Q: The target is large ribosomal subunit protein uL24 from unclassified Candidatus Dependentiae: MKMKKNDLVVVVSGDDKGKTGPIIDVSSKKGKVKVQNVGVAVRHARARRQGETSGIRKQERWIDASNVKKIEQ

The starting antibody Fv is: VH: QVQLQQSGPELVRPGVSVKISCKGSGYTLTNQNMHWVKQSHAKSLEWIGVFRLNYDSTNYNQKFKGRATMTVDKSSSTAYMELARLTSEDSAIYYCARYDYEQYEIVTKAYWGQGTSVTVSS VL: DIVLTQSPASLAVSLGQRATISCRASESVELAVVNLLNWFQQKPGQPPKLLISAASKLASGVPARFIGSGSGTDFSLNIHPVEEDDTAMYFCQQFEQTPRTFGGGTKLEIK

This is the structural model for those sequences.
């Protein structure tokens, strides 16, 4: 069954196994999905001009669709 | 408030069909699935199947496949379940049900219709 | 099909005490450590009401005295303290595989 935005899934393998969340983005060409609050990468946002502060951003990574399964409600 | 209103009781003869309606109101649900459940006795619940609106597809319990037909009229927010070739074993209460989840959660909400009694008398 | 066996078939519990209802599945209902097992309450003349999802997740609006636990094939619903309003039928349901199946039900009465 193909996956769509807002489908509830569980991660079935890897470091995030057992985490659940809705699909927030799908790349059908690459066979990847983003799942809310799963695979969050910490990024260091650099100041782009004087006076701006550097920060930490959190962003969901693309994960292989084969690493999730739908939980059909 | 989300509500599912089902059509009224049916008294029918064996061999005919019935079509039960389930009209939804008051909702913006993320989950677009509509389930149908049969209850023959206080202790006997059976899942008939699901209509998946997002996928325009159905999945039927094999016990009911070929006799049950699930459809949805989007313009009236009404789901239907038709059961063909009724026998006395089909006498039961039939429910429509929907589930929804909140962000980061599996199911936290369920909405059931009030039930439709079907009596098949010979 | 996954068969769910509930026990006991009925029980009577004094007000304020603990009721324990068991549900055993013929196959695991676990998907990646998530147990796809619901508990429903049904009062006479009413549709079922969701109490617990995913074995232990409290459904919206349900009091915390309802506690679901277990994993794999063995699950329980505990009600403590039991209140008069808890007189009802209780069902487990698995949604790990189709067809979804229900347990045979447990009738709870308050003495």
């Amino acid at each position: 069954m193909k996956m769509k935005k807002n489908d509830l899934v569980v991660v079935v393998s890897g470091d995030d196994k057992g985490k659940t969340g809705p699909i927030i983005d799908v790349s059908s060409k690459k066979g990847k999905v983003k799942v809310q609050n799963v695979g969050v990468a910490v990024r260091h946002a650099r100041a782009r001009r004087q006076g701006e502060t550097s920060g930490i951003r959190k962003q969901e990574r693309w994960i292989d669709a084969s690493n999730v399964k739908k939980i059909e409600q | 408030q989300v509500q599912l209103q089902q059509s009224g009781p049916e008294l029918v003869r064996p061999g005919v069909s019935v079509k039960i309606s389930c009209k939804g109101s008051g909702y913006t649900l993320t989950n677009q699935n509509m389930h149908w459940v049969k209850q023959s006795h206080a202790k006997s619940l059976e899942w008939i199947g699901v209509f998946r609106l997002n996928y325009d597809s159905t999945n039927y319990n094999q016990k009911f496949k070929g006799r049950a037909t699930m459809t949805v009229d989007k313009s009236s927010s009404t789901a239907y379940m038709e059961l063909a070739r009724l026998t006395s074993e089909d006498s039961a209460i039939y429910y429509c049900a929907r589930y929804d989840y909140e962000q980061y959660e599996i199911v936290t909400k369920a909405y059931w219709g009030q039930g439709t009694s079907v009596t098949v008398s010979s | 099909d996954i068969v769910l066996t509930q026990s006991p078939a009925s029980l009577a519990v004094s007000l304020g005490q603990r009721a324990t209802i068991s549900c055993r599945a013929s196959e695991s209902v676990e998907l990646a450590v998530v147990n796809l097992l619901n508990w429903f309450q049904q009062k006479p003349g009413q549709p079922p009401k969701l109490l617990i999802s995913a074995a232990s997740k409290l459904a919206s609006g349900v009091p915390a005295r309802f506690i679901g636990s277990g994993s794999g094939t063995d699950f329980s619903l505990n009600i403590h303290p039991v209140e008069e309003d808890d007189t009802a039928m209780y069902f487990c349901q698995q949604f790990e595989q189709t067809p979804r199946t229900f347990g045979g039900g447990t009738k709870l009465e308050i003495k």

Where do they meet?

A: The site spans a hydrophobic patch of target L8, V10, V12 and I71, a polar stretch from K2 to D7, and the chain's end, E72 and Q73. Antibody residues carry H: or L: for the heavy or light chain, each numbered sequentially, and target residues have no prefix. All structures and binding effects here are computed, not measured.

Q: What happens with H:Y99F, L:L31M and L:V33P?

A: Computed binding goes down. In CDR-L1, the methionine adds I71 to leucine's contacts and the proline settles against K17 and G18. However, H:F99 in CDR-H3 loses a faint touch on Q73, and H:N33 and H:H35 lose their hydrogen bonds to its backbone. That may outweigh the added packing, even though H:N59 now bonds there.

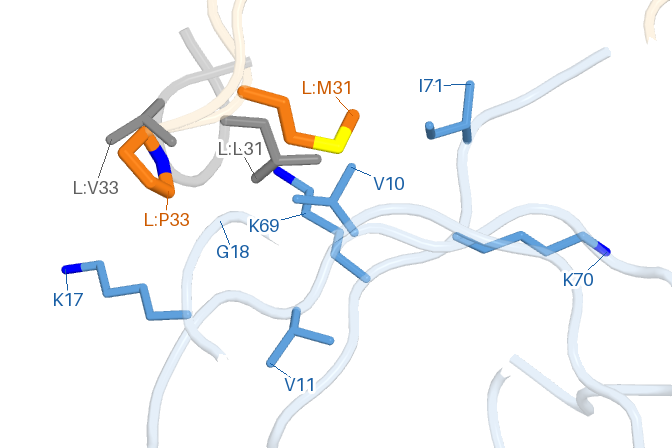
L:L31M and L:V33P are shown near V10, K17, G18 and I71, with old side chains gray, new ones orange and target residues blue. The close-ups each come from a single predicted structure, whose polar contacts are dashed; the discussion ignores those that don't recur across predictions.

Q: How about H:R52G, H:V107R and L:L36I?

A: The predicted loss is large. Originally, H:R52 in CDR-H2 forms a salt bridge with E72, H:V107 rests on Q73 and L:L36 on I71. Glycine cannot supply that charge pair, but the variant has no reliable placement, so the cause is uncertain.

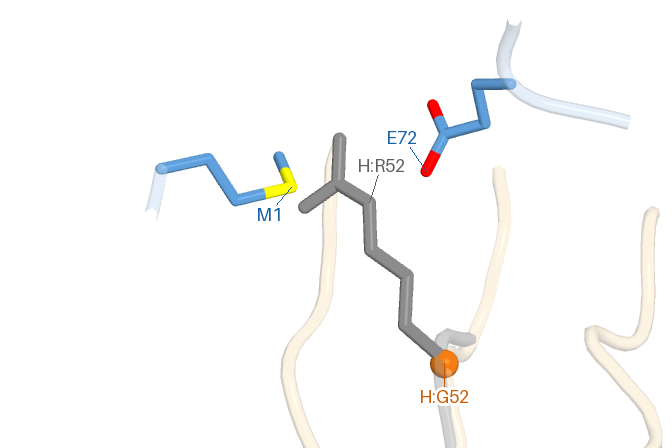
H:R52G is overlaid on the earlier pose beside M1 and E72.

Q: And H:R52H with L:L36I?

A: This is strongly disfavored by the calculation too, again without a dependable structure. Histidine is shorter than arginine and mostly neutral, so probably a poor partner for E72. Both trials also change the branching of the side chain that meets I71, so H:52 cannot take the blame alone.

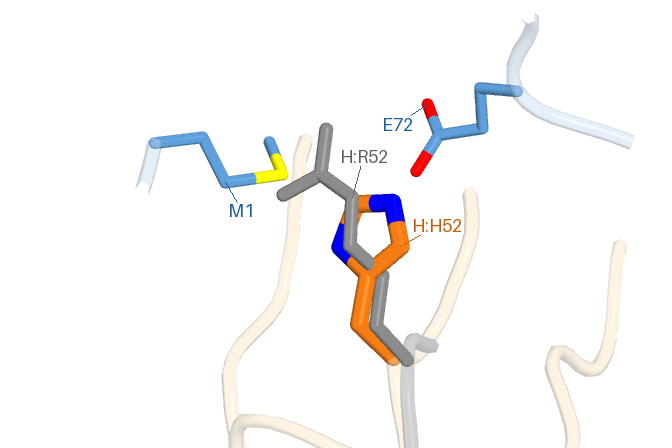
H:R52H is overlaid on the earlier pose beside M1 and E72.

Q: What do H:T30Q and H:Y101E do?

A: They are predicted to be very harmful. H:T30 in CDR-H1 lies against N6, a contact glutamine drops. H:Y101 in CDR-H3 bonds to the N6 backbone and covers L8 and P22, whereas glutamate keeps only L8. A charge is probably a poor replacement for a ring on this nonpolar surface.

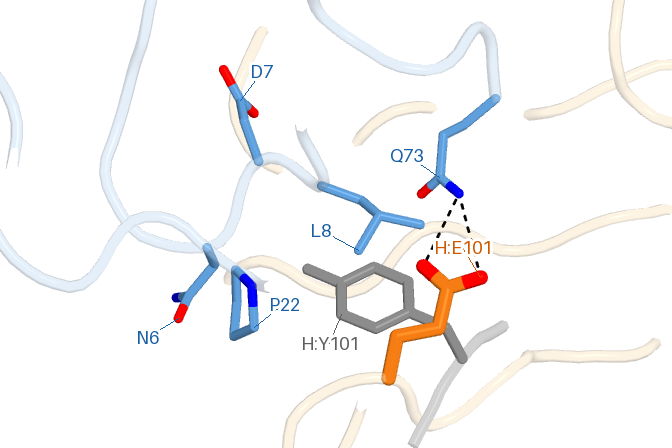
H:Y101E is shown with N6, L8 and P22.

Q: What about H:N33D with H:R52K?

A: The predicted effect is negative. Lysine keeps the positive charge but leaves E72 for Q73, while the CDR-H1 aspartate loses asparagine's bond to the Q73 backbone. The pose shifts and H:H35 also lets go of Q73. Charge alone may not replace arginine's reach, and aspartate's side chain lacks asparagine's hydrogen-bond donor.

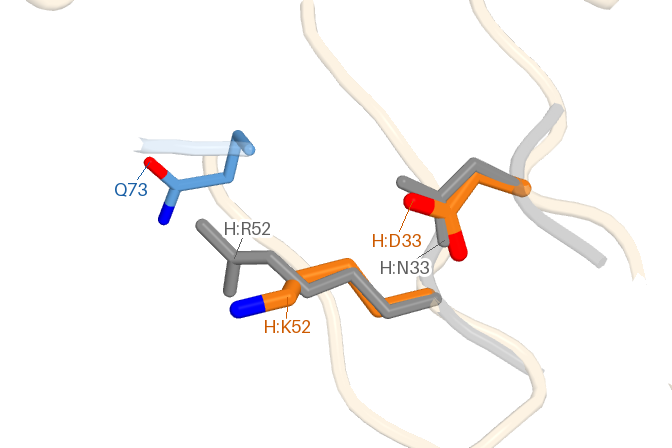
H:R52K and H:N33D appear near Q73, with the old binder overlaid on the new pose.

Q: How do H:N31M, H:Y101R and L:F95E fare?

A: Computed binding falls sharply, and no trustworthy pose emerges. The original residues provide backbone hydrogen bonds, H:N31 to Q73 and H:Y101 to N6, while L:F95 in CDR-L3 covers I71. Replacing rings with charges beside hydrophobic residues is a plausible cost.

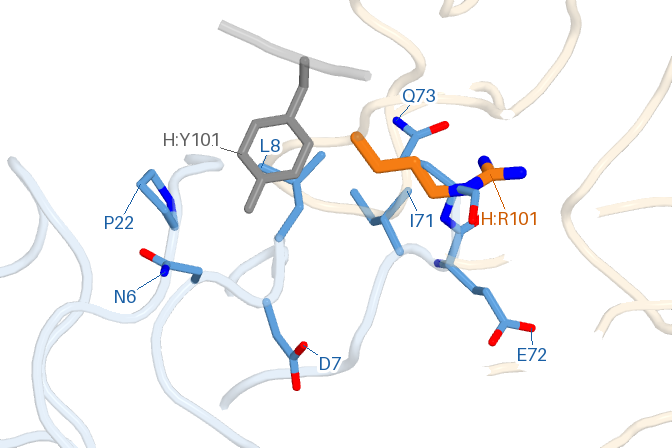
H:Y101R is overlaid on the earlier pose near N6, L8 and P22.

Q: What comes of H:H35R and L:A32P?

A: A predicted loss. The CDR-H1 arginine preserves histidine's contacts with Q73, but the CDR-L1 proline keeps V12 and gives up V10. L:L31 also leaves V10, and H:N33 and H:Y101 lose their bonds to the target backbone. Gains elsewhere, including a salt bridge from L:R100 to E72, apparently do not compensate.

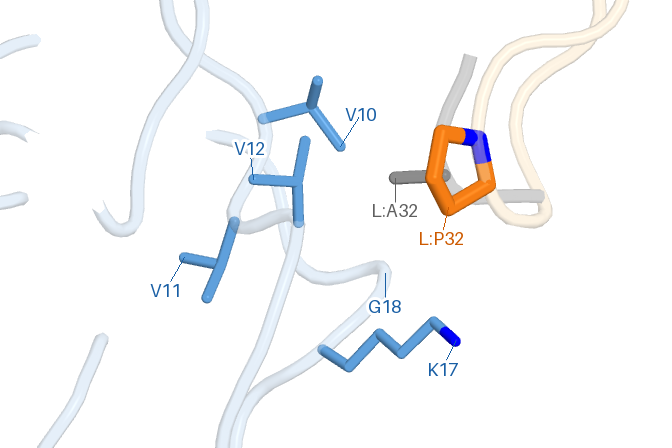
L:A32P is shown with V10 and V12.

Q: And H:N54M with L:V33S?

A: The calculation strongly disfavors them. In CDR-H2, a backbone hydrogen bond from H:N54 to K4 gives way to simple packing. The serine loses valine's glancing contact with G18, and H:Q103 stops packing against Q36. The lost bond may matter, but these modest changes do not fully explain so large a drop.

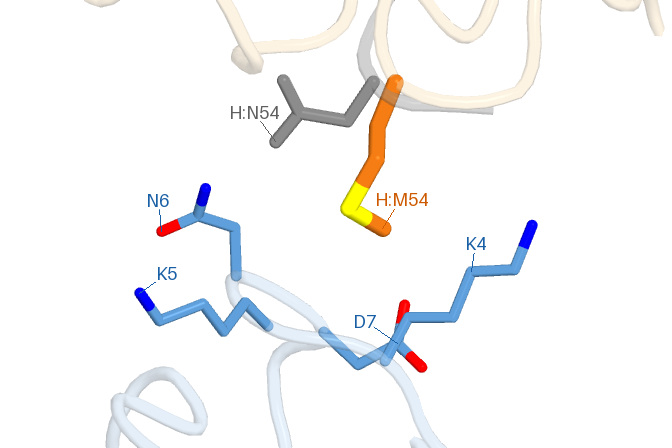
H:N54M appears near K4 and N6, with the old binder overlaid on the new pose.

Q: What about H:N33E, H:Y99P and L:F95W?

A: The predicted effect is strongly negative. The original residues bond to Q73, graze Q73 and cover I71, respectively, and the variant cannot be placed with confidence. Proline could distort CDR-H3, or the larger side chains could crowd the target's end, but that is conjecture.

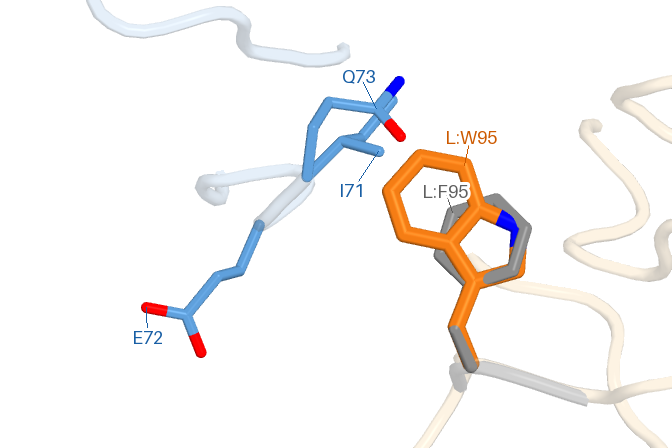
L:F95W is overlaid on the earlier pose beside I71, E72 and Q73.

Q: How do H:Y55R, H:I106W and L:A32N compare with the start?

A: They bring a large predicted loss. In CDR-H2, tyrosine hydrogen-bonds to D7 and K70; arginine makes a salt bridge with D7 but puts its charge near the positive K70. The CDR-H3 tryptophan leaves L8 and I71 for K19, the asparagine loses V10, and the pose moves. Repulsion and lost hydrophobic packing may both contribute.

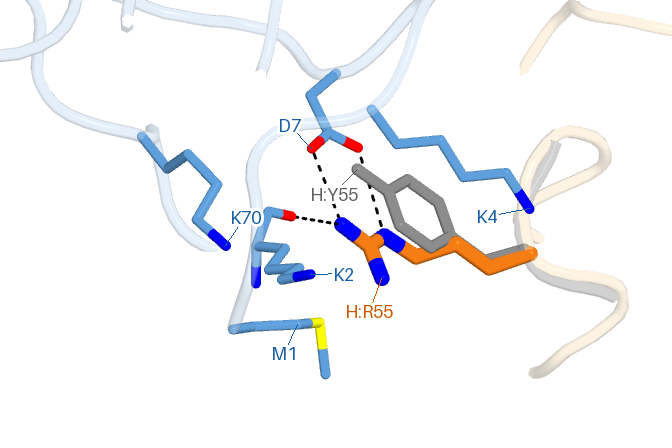
H:Y55R appears near K4, D7 and K70, with the old binder overlaid on the new pose.

Q: What do H:I106L and L:T98N do?

A: Computed binding goes up, and this becomes the current lead. Leucine keeps isoleucine's contacts with L8 and I71, while the CDR-L3 asparagine just reaches E72, where threonine had no lasting contact. Either a better hydrophobic fit or the new polar neighbor could be responsible; the contacts do not settle it.

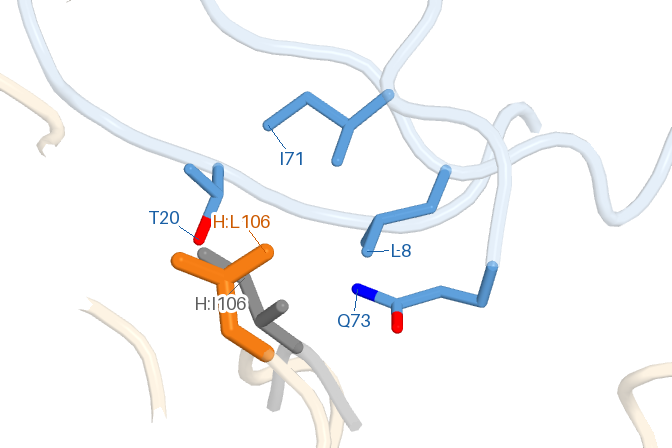
H:I106L is shown with L8 and I71.

Q: On that lead, what about H:R52Y, H:N54F and L:F95R?

A: They are predicted to be harmful. Tyrosine trades the E72 salt bridge for contact with Q73, phenylalanine trades the K4 hydrogen bond for contact with N6, and arginine leaves I71 to bond with the E72 backbone. Each finds a new partner, but together these seem worth less than the old ones.

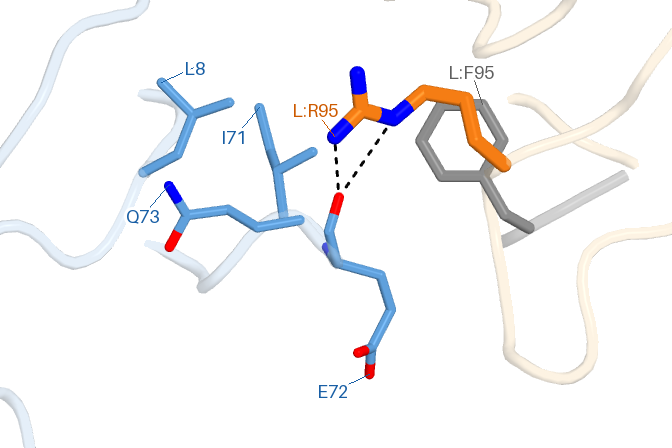
L:F95R is shown with I71, E72 and Q73.

Q: And H:Y99R, H:Y104Q and L:V33T?

A: This is a predicted gain, and all three substitutions join the current lead. In CDR-H3, H:Y104 only skims T20, Q36 and N37 in the preceding lead, whereas glutamine lies against N6 and P22. H:R99 stays on Q73, and L:T33 still grazes G18. H:E105 gains a backbone hydrogen bond to Q73 and L:N98 bonds to E72, though H:Y101 loses its bond to N6. A better-seated loop may explain the gain, but no single substitution can be credited.

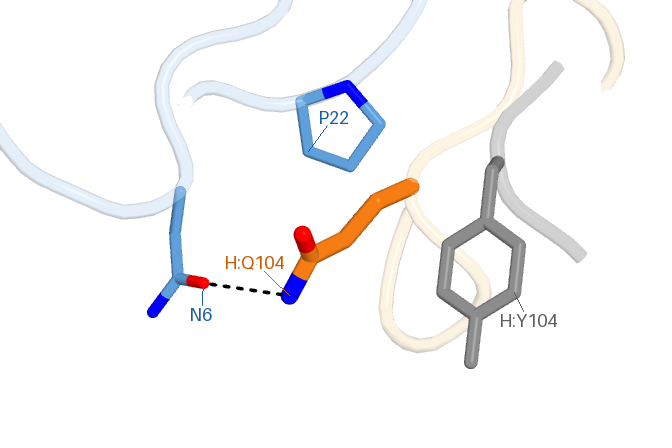
H:Y104Q appears near N6 and P22, with the old binder overlaid on the new pose.

Q: What happens with H:S57T and L:F95Y?

A: Computed binding is about unchanged, so the current lead stays. Neither residue at H:57 in CDR-H2 engages the target steadily. The tyrosine brushes I71, E72 and Q73 in place of phenylalanine's firmer contact with I71, which suggests that a similar ring is tolerated.

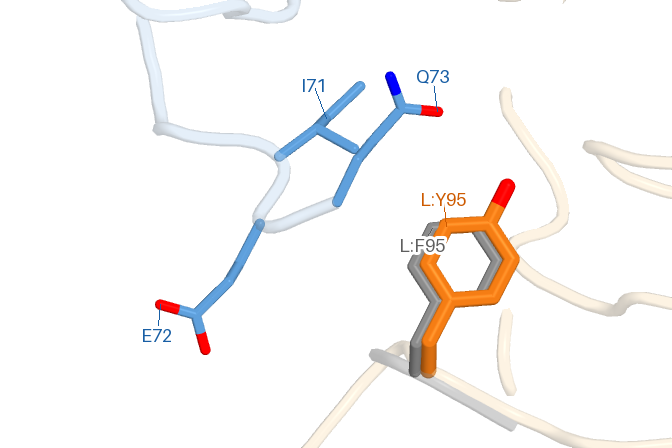
L:F95Y is shown with I71, E72 and Q73.

Q: How about H:Y101R with L:L31D?

A: The pair is disfavored by the calculation. H:Y101 now rests on Q73, and arginine loses that contact. Aspartate gains a salt bridge with K69, as does L:E96, but gives up leucine's contact with V10. Charge pairs, which compete with water, may not repay the lost packing.

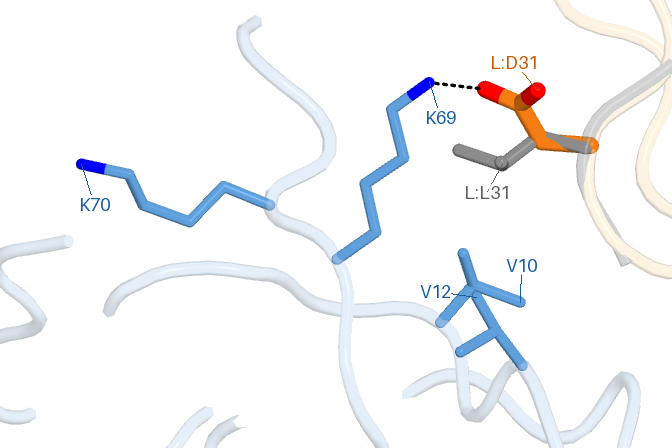
L:L31D is shown with V10 and K69.

Q: What do H:Y55Q, H:Q104N and L:L36M do?

A: Computed binding drops steeply. H:Y55 bonds to D7 and the K2 backbone and lies against K4, whereas glutamine hardly reaches this area, and the neighboring H:N54 loses its bond to K4. The shorter H:N104 keeps P22 but not N6, and the methionine still meets I71. A loosened CDR-H2 is a likely contributor.

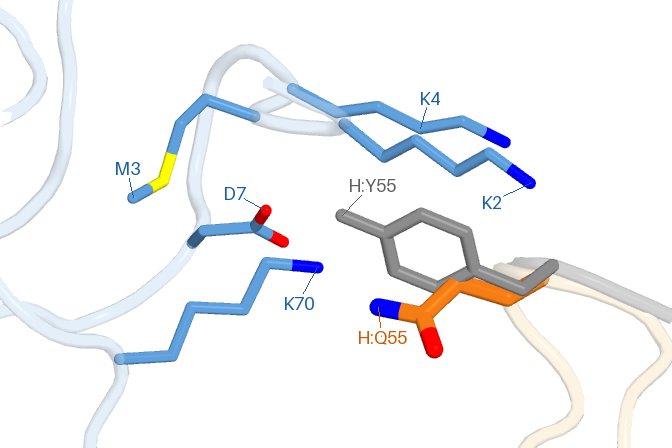
H:Y55Q is shown with K2, K4, D7 and K70.

Q: Which design is best overall?

A: The predictions favor the one carrying H:Y99R, H:Y104Q, H:I106L, L:V33T and L:T98N: VH: QVQLQQSGPELVRPGVSVKISCKGSGYTLTNQNMHWVKQSHAKSLEWIGVFRLNYDSTNYNQKFKGRATMTVDKSSSTAYMELARLTSEDSAIYYCARRDYEQQELVTKAYWGQGTSVTVSS VL: DIVLTQSPASLAVSLGQRATISCRASESVELATVNLLNWFQQKPGQPPKLLISAASKLASGVPARFIGSGSGTDFSLNIHPVEEDDTAMYFCQQFEQNPRTFGGGTKLEIK

Its computed binding improves on the start, and its modelled interface is moderately confident.

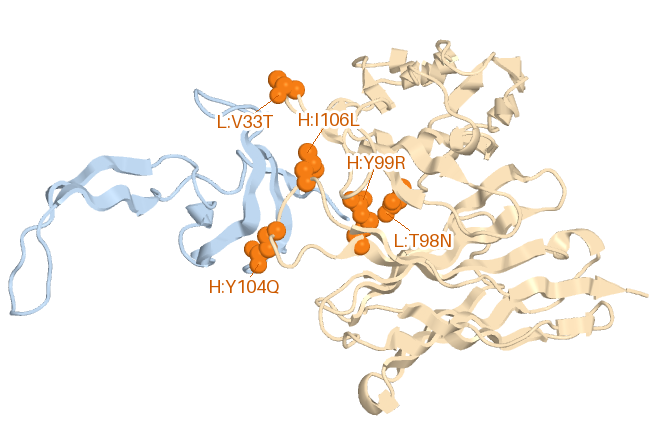
The final complex is shown with the target pale blue, the binder pale orange and the substituted side chains as orange spheres.

Q: What does this target want from a binder?

A: The predictions favor polar partners at the target's end: arginine at H:52 and asparagine at L:98 for E72, and hydrogen-bond donors at H:33 and H:35 for the Q73 backbone. Along K2 to D7, they favor H:N54 and the ring and hydroxyl of H:Y55. Over V10, V12 and I71, they favor nonpolar side chains: leucines at L:31, L:36 and H:106, alanine at L:32, and phenylalanine or tyrosine at L:95. CDR-H3 does best with H:R99 and H:Y101 against Q73 and H:Q104 against N6 and P22.

They disfavor variants with charges at H:101, L:31 or L:95, a positive charge near K70, tryptophan at H:106 or L:95, or any tested replacement of H:R52. Every trial combines substitutions, so these preferences for single positions remain inferences.